The target was a DUF1905 domain-containing protein from Actinomycetes, or possibly one domain of it: MDAVHMRRLASRPGGDQMPAQPQPLDHTFTAPIGVDVKGETWSCVAMPDSVEFFGTGRSVKVAATIDGQPITAAFMPTGAGGHMLSINAALRKRLGKGIGDEVTVHIEQRLS

The starting design was an 84-residue minibinder: SSDDDELADLIVDFLDSISPMSGPAKKALKKVIREIIKQGKSDEKAMHKTLKKAIMKNMGVSSKSADKMAAFIVDQIVVHLSDS

Co-folded model of the target and the binder:
């Protein structure tokens, strides 16, 4: 195992187990609302490179903001090797956004 | 186990954010999902049939939407069971 591999392992929080305590994060991405789930478009955003970032393909609960609006929700596996986060109806109404619109997600803490 | 209960909660809360459901409906659907996970079976067609029926009964969505939601839930459960 070379030093690059060991640094990669040491630099990532968690893995396939729930953290014992919330883990602070500071990660931001933008994505359009709309993820194809089994042939239907759901009001979710897909997180780029999420499995590499979280170190797991399982669900991950977070505290985050979406366009500055605080939320607590789970990143759920998409079935296509990544994760998605739902943008619920109340939040879409507050933002004035829907399918096709971009949002900025700022992940503040990993909760599980 | 507590991991089984947590997964059921996460799945239902996620679906509630997509298509809102009543408190009693959430509890009923969580119970169905927990029972499927506890059985530890990977028969996806059987899980799908049971889940679709529960979704239509409790969420009031179309048969087509219930199909998609059931397939999503099956995927979550299969990943979970393969890791346990």
């Amino acid at each position: 195992m070379d030093a690059v591999h060991m640094r990669r392992l040491a630099s990532r929080p968690g893995g396939d187990q729930m953290p014992a305590q919330p883990q602070p994060l500071d990660h931001t991405f933008t994505a359009p609302i709309g993820v194809d789930v089994k042939g239907e478009t759901w009001s979710c955003v897909a997180m780029p490179d999420s499995v590499e970032f979280f170190g797991t393909g399982r669900s991950v609960k977070v505290a985050a903001t979406i366009d500055g609006q605080p939320i607590t929700a789970a990143f759920m596996p998409t079935g296509a090797g990544g994760h998605m986060l739902s943008i619920n109806a109340a939040l879409r109404k507050r933002l004035g956004k829907g399918i096709g619109d971009e949002v900025t997600v700022h992940i503040e803490q990993r909760l599980s | 186990s507590s991991d089984d209960d947590e997964l059921a909660d996460l799945i239902v809360d996620f679906l509630d954010s997509i298509s809102p459901m009543s408190g009693p409906a959430k509890k009923a659907l969580k119970k169905v999902i927990r029972e499927i996970i506890k059985q530890g079976k990977s028969d996806e067609k059987a899980m799908h049939k049971t889940l679709k029926k529960a979704i239509m009964k409790n969420m009031g969505v179309s048969s087509k939407s219930a199909d998609k939601m059931a397939a999503f839930i099956v995927d979550q459960i299969v990943v979970h069971l393969s890791d346990s």

The site lay mainly on target strands that presented a hydrophobic patch of W42, C44, M76 and M84, bordered by polar residues including K38, E40, R58 and S86. The binder covered it with helices 1 and 4. All structures and binding effects described here were calculated, and would have to be checked by experiment.

## Variant 1: F14→I

Binder F14, on helix 1, lay against target W42, C44, M76, M84 and S86. With isoleucine, predicted affinity decreased sharply. No reliable binding arrangement emerged, suggesting that a branched aliphatic group could not replace a flat ring here.

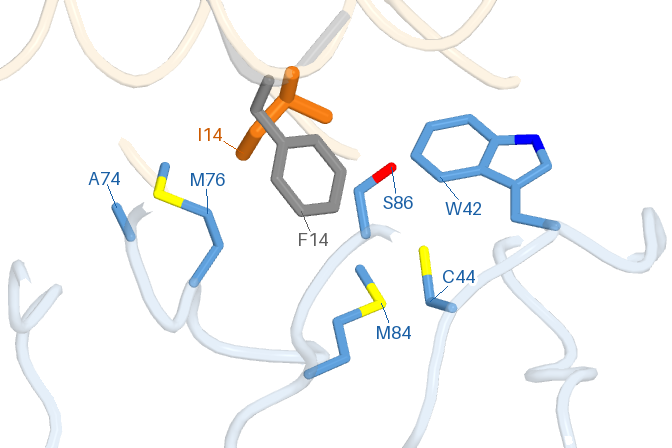
F14→I overlaid on the earlier pose, with the old side chain gray, the new one orange, and target residues including W42, M76 and M84 blue. Dashes in these pictures mark polar contacts in a single prediction; the text counts only contacts that most of the models share.

## Variant 2: E6→R

Binder E6, early in helix 1, only grazed target S112. Reversing its charge was predicted to be severely damaging. The binder could not be placed with confidence, a result that so marginal a contact did not explain.

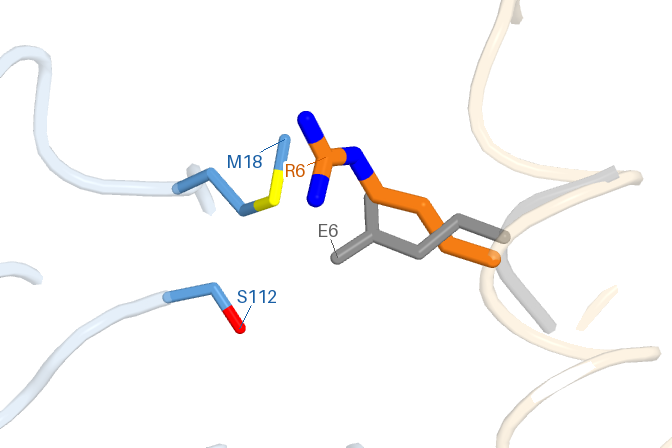
E6→R overlaid on the earlier pose, near target M18 and S112.

## Variant 3: K68→Y

On helix 4, binder K68 rested against target K38 and E40 and hydrogen-bonded to the K38 backbone. Tyrosine came out far behind in the prediction. The complex became uncertain, perhaps because a rigid ring fitted poorly where flexible lysine had lain.

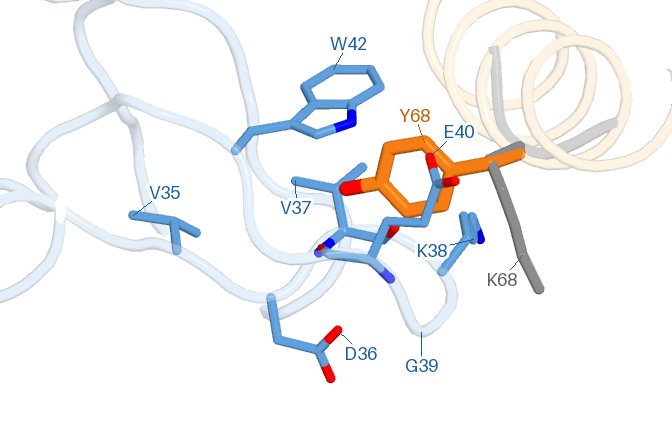
K68→Y overlaid on the earlier pose, beside target V37, K38, E40 and W42.

## Variant 4: L10→F + I18→F

In helix 1, binder L10 touched target M76, and binder I18 touched target W42. Together, the phenylalanines were expected to hurt considerably. Both retained these partners, while F10 also reached target S59, K61 and A74, and F18 reached target C44. The broader contact did not account for the loss, and neither substitution could be blamed alone.

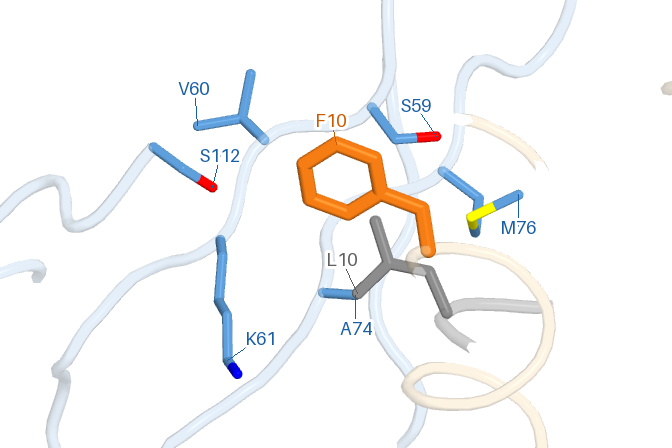
L10→F among target S59, K61, A74 and M76.

## Variant 5: L7→M + L10→Y

Binder L7 brushed target S59, while binder L10, a turn along, met target M76. Predicted affinity fell steeply when both were replaced. No dependable pose remained; bulk at position 10 may again have been a problem, although the methionine could have contributed.

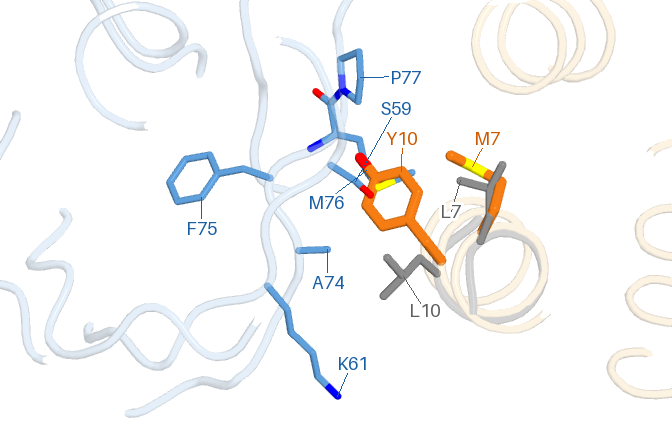
L7→M + L10→Y overlaid on the earlier pose, near target S59, K61, A74 and M76.

## Variant 6: S17→A

Binder S17, in helix 1, formed a hydrogen bond with target S86. Removing its hydroxyl was predicted to be highly damaging. The binder's placement became unclear, suggesting that the starting interface depended on this bond.

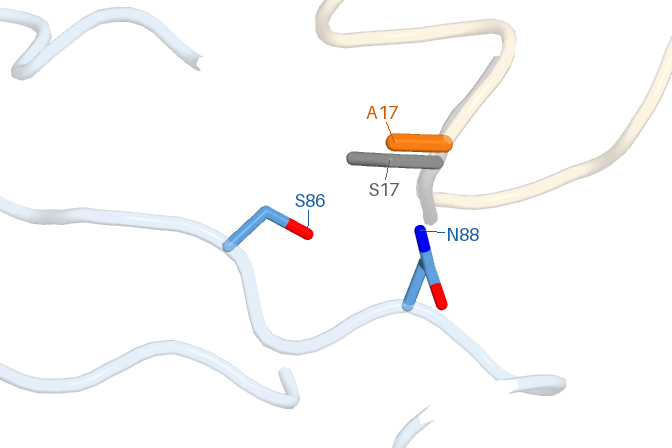
S17→A overlaid on the earlier pose, beside target S86 and N88.

## Variant 7: F14→H

Histidine replaced binder F14 at the centre of the target's hydrophobic patch. Predicted affinity increased greatly, and this variant became the working design. H14 kept target W42, M76, M84 and S86 as partners, though not C44, and binder S17 gained a hydrogen bond to the target N88 backbone. The smaller, more polar ring plausibly preserved flat packing while better suiting the neighbouring target serine.

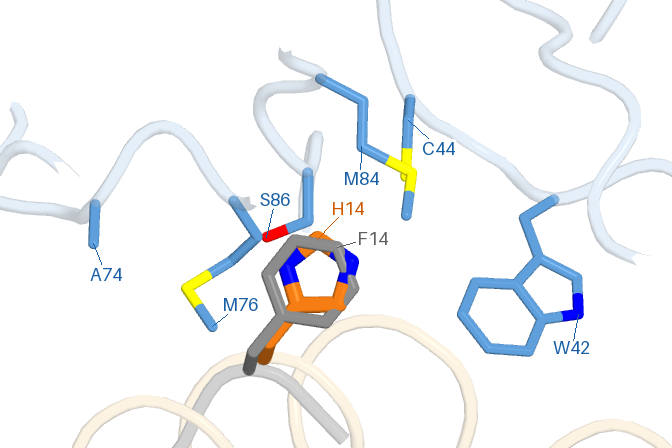
F14→H among target W42, C44, M76, M84 and S86.

## Variant 8: L10→Y + I18→F

Binder L10 now contacted target A74 and M76, with binder I18 still on target W42. The aromatic pair came out behind the working design in the prediction. Y10 met target K61, A73 and A74 but left M76, while F18 met target E40 and W42. New interactions, including a salt bridge from binder E6 to target K61, apparently failed to offset the hydrogen bonds lost from binder S17 and S65 to target N88 and E40, respectively.

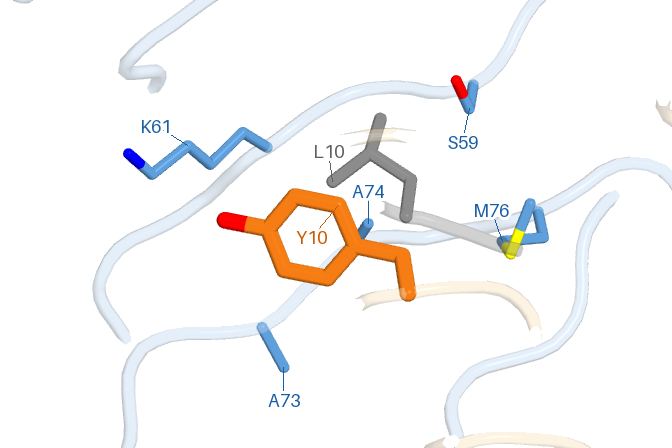
L10→Y near target K61, A73, A74 and M76.

## Variant 9: S17→A

With H14 present, binder S17 hydrogen-bonded to both target S86 and the N88 backbone. Alanine was now predicted to be advantageous, and was carried forward. A17 nestled against target N88 and bonded through its backbone to target R92, while binder I18 gained contact with target S43. Since the same substitution had been unfavorable alongside F14, histidine may have seated the helix so that the hydroxyl became dispensable.

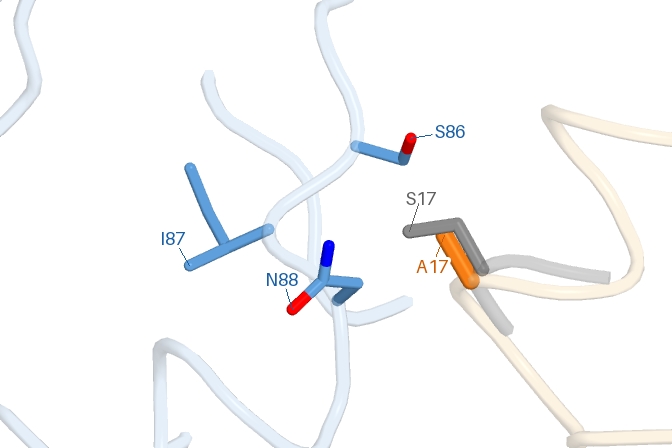
S17→A beside target S86, I87 and N88.

## Variant 10: I11→L

Binder I11, in helix 1, made only glancing contact with target M76. Leucine decreased predicted affinity. It remained equally peripheral, and binder P20 reached target A89, but binder L15 lost target W42 and binder F72 lost target M76. Isoleucine may therefore have helped position its neighbours.

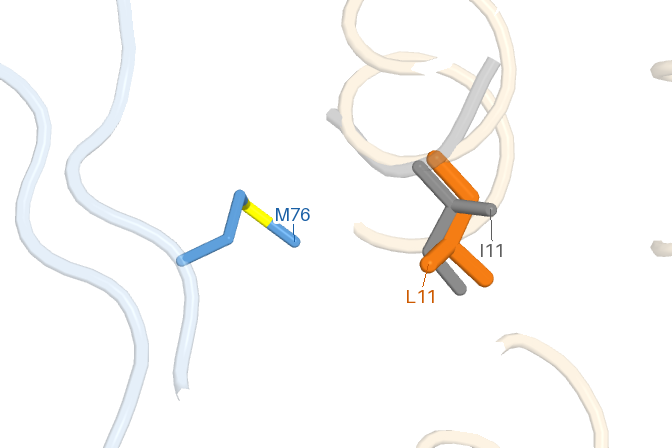
I11→L next to target M76.

## Variant 11: I11→R

Binder I11, at the fringe of target M76, was next changed to arginine. This was expected to hurt badly. No convincing complex was obtained, possibly because a long, charged side chain disrupted the packing that supported the binding face.

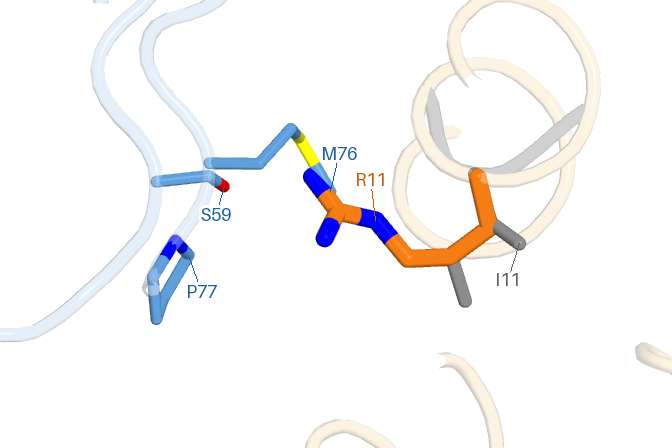
I11→R overlaid on the earlier pose, near target S59, M76 and P77.

## Variant 12: K68→A + D75→T

Both helix 4 residues engaged target K38, binder K68 by a hydrogen bond to its backbone and binder D75 by a salt bridge. The double substitution came out ahead in the prediction and joined the working design. A68 sat against target V37 and E40, while T75 only skimmed target P77, T78 and G79. Binder K64 gained contact with target E40, and binder V79 with target R58 and P77. Shorter side chains may have let the helix settle more closely, although their individual contributions were not separated.

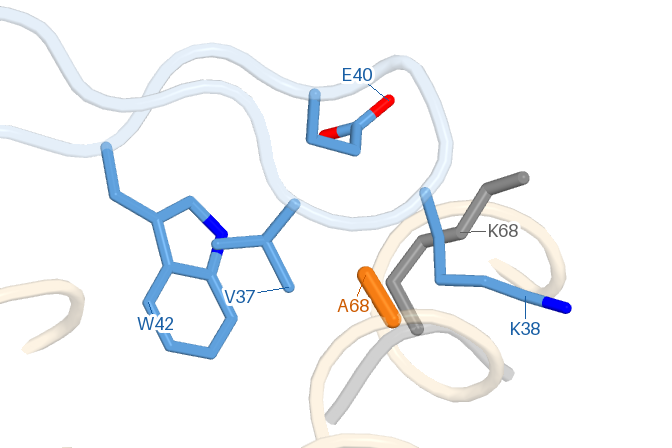
K68→A among target V37, K38, E40 and W42.

## Variant 13: A68→S + F72→D

Binder A68 adjoined target V37 and E40, and binder F72 covered target W42, M76 and M84. The polar replacements caused a large decrease in predicted affinity. The binder adopted a different pose, in which S68 had no consistent partner and D72 engaged target R58, S59 and P77, forming a salt bridge with R58. Taking the ring off the hydrophobic patch was a likely cause, but was not tested alone.

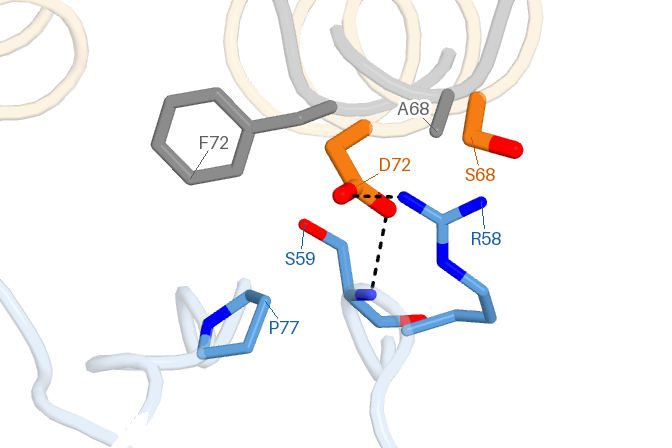
A68→S + F72→D near target R58, S59 and P77, with the old binder overlaid on the new pose.

## Variant 14: I11→L + A17→I

Binder I11 scarcely reached target M76, whereas binder A17 contacted target N88 and R92. This pair was predicted to be strongly damaging. L11 stayed marginal, and I17 touched target S86 and N88 without the backbone bond to R92. Despite new salt bridges from helix 4, binder H14, L15 and I18 lost target M84, W42 and S43, respectively. Bulk at position 17 may have displaced helix 1, compounding the penalty seen earlier for leucine.

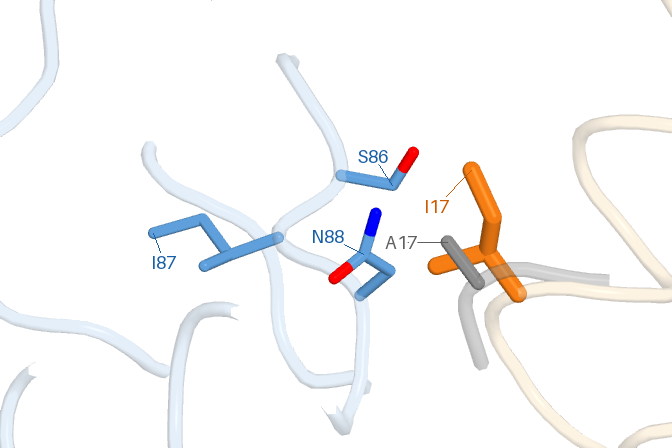
A17→I beside target S86, I87 and N88.

## Variant 15: V79→M

Late in helix 4, binder V79 leaned on target R58 and P77. Methionine was predicted to be tolerated without clear benefit, so valine stayed. M79 had the same partners, suggesting that extra length offered little at this edge.

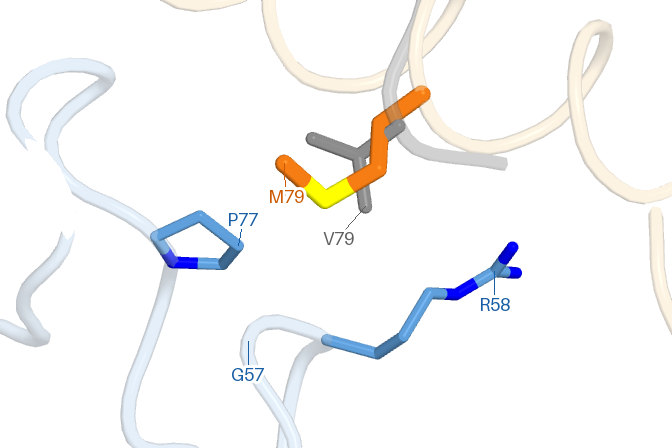
V79→M near target G57, R58 and P77.

## Variant 16: E6→R

In the working design, binder E6 lightly touched target K61. Arginine left predicted affinity essentially unchanged and was not adopted. R6 found no lasting partner, and binder D83 lost its salt bridge to target R58. The remodelled interface may have been more forgiving than the starting one, though the contacts did not show why.

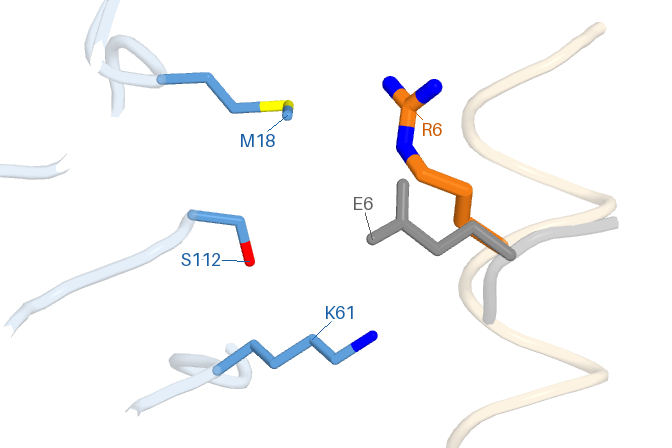
E6→R with target M18, K61 and S112.

## Variant 17: D67→T

Binder D67, on helix 4, lay just within reach of target K38. Threonine came out about level in the prediction, and aspartate was retained. T67 made no persistent target contact. Target E40 gained a hydrogen bond from the binder S65 backbone but lost contact with binder A68, changes that may have balanced out.

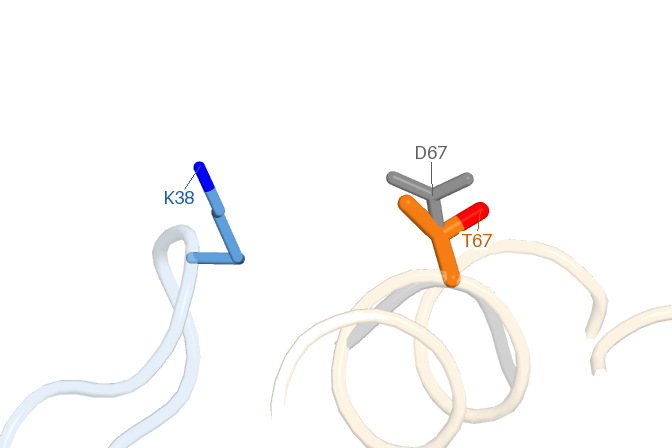
D67→T near target K38.

## The resulting design

The best design carried F14→H + S17→A + K68→A + D75→T and came out far ahead of the start in the prediction, with a confidently modelled interface: SSDDDELADLIVDHLDAISPMSGPAKKALKKVIREIIKQGKSDEKAMHKTLKKAIMKNMGVSSKSADAMAAFIVTQIVVHLSDS

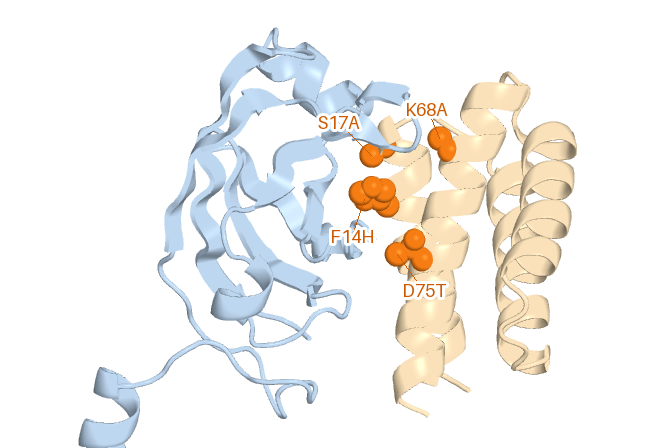
The final complex, with the target pale blue, the binder pale orange and the side chains that differ from the start as orange spheres.

The predictions favored a binder that covered target W42, M76 and M84 with two rings, histidine at position 14 and phenylalanine at 72, surrounded by the nonaromatic, hydrophobic binder residues L10, L15, I18 and M69. Isoleucine was preferred at 11, apparently as support. Small side chains suited the margins: alanine at 17 once H14 was present, and alanine at 68 together with threonine at 75. Polar contacts completed the rim, linking binder S65 to target E40, binder Q76 to the target P77 backbone, and binder H80 and D83 to target R58.

The predictions disfavored isoleucine at binder position 14, leucine or arginine at 11 and tyrosine at 68, as well as the combinations that placed aromatics at 10 and 18, isoleucine at 17 or aspartate at 72. Overall, they favored close fit around the hydrophobic patch over added bulk or extra salt bridges.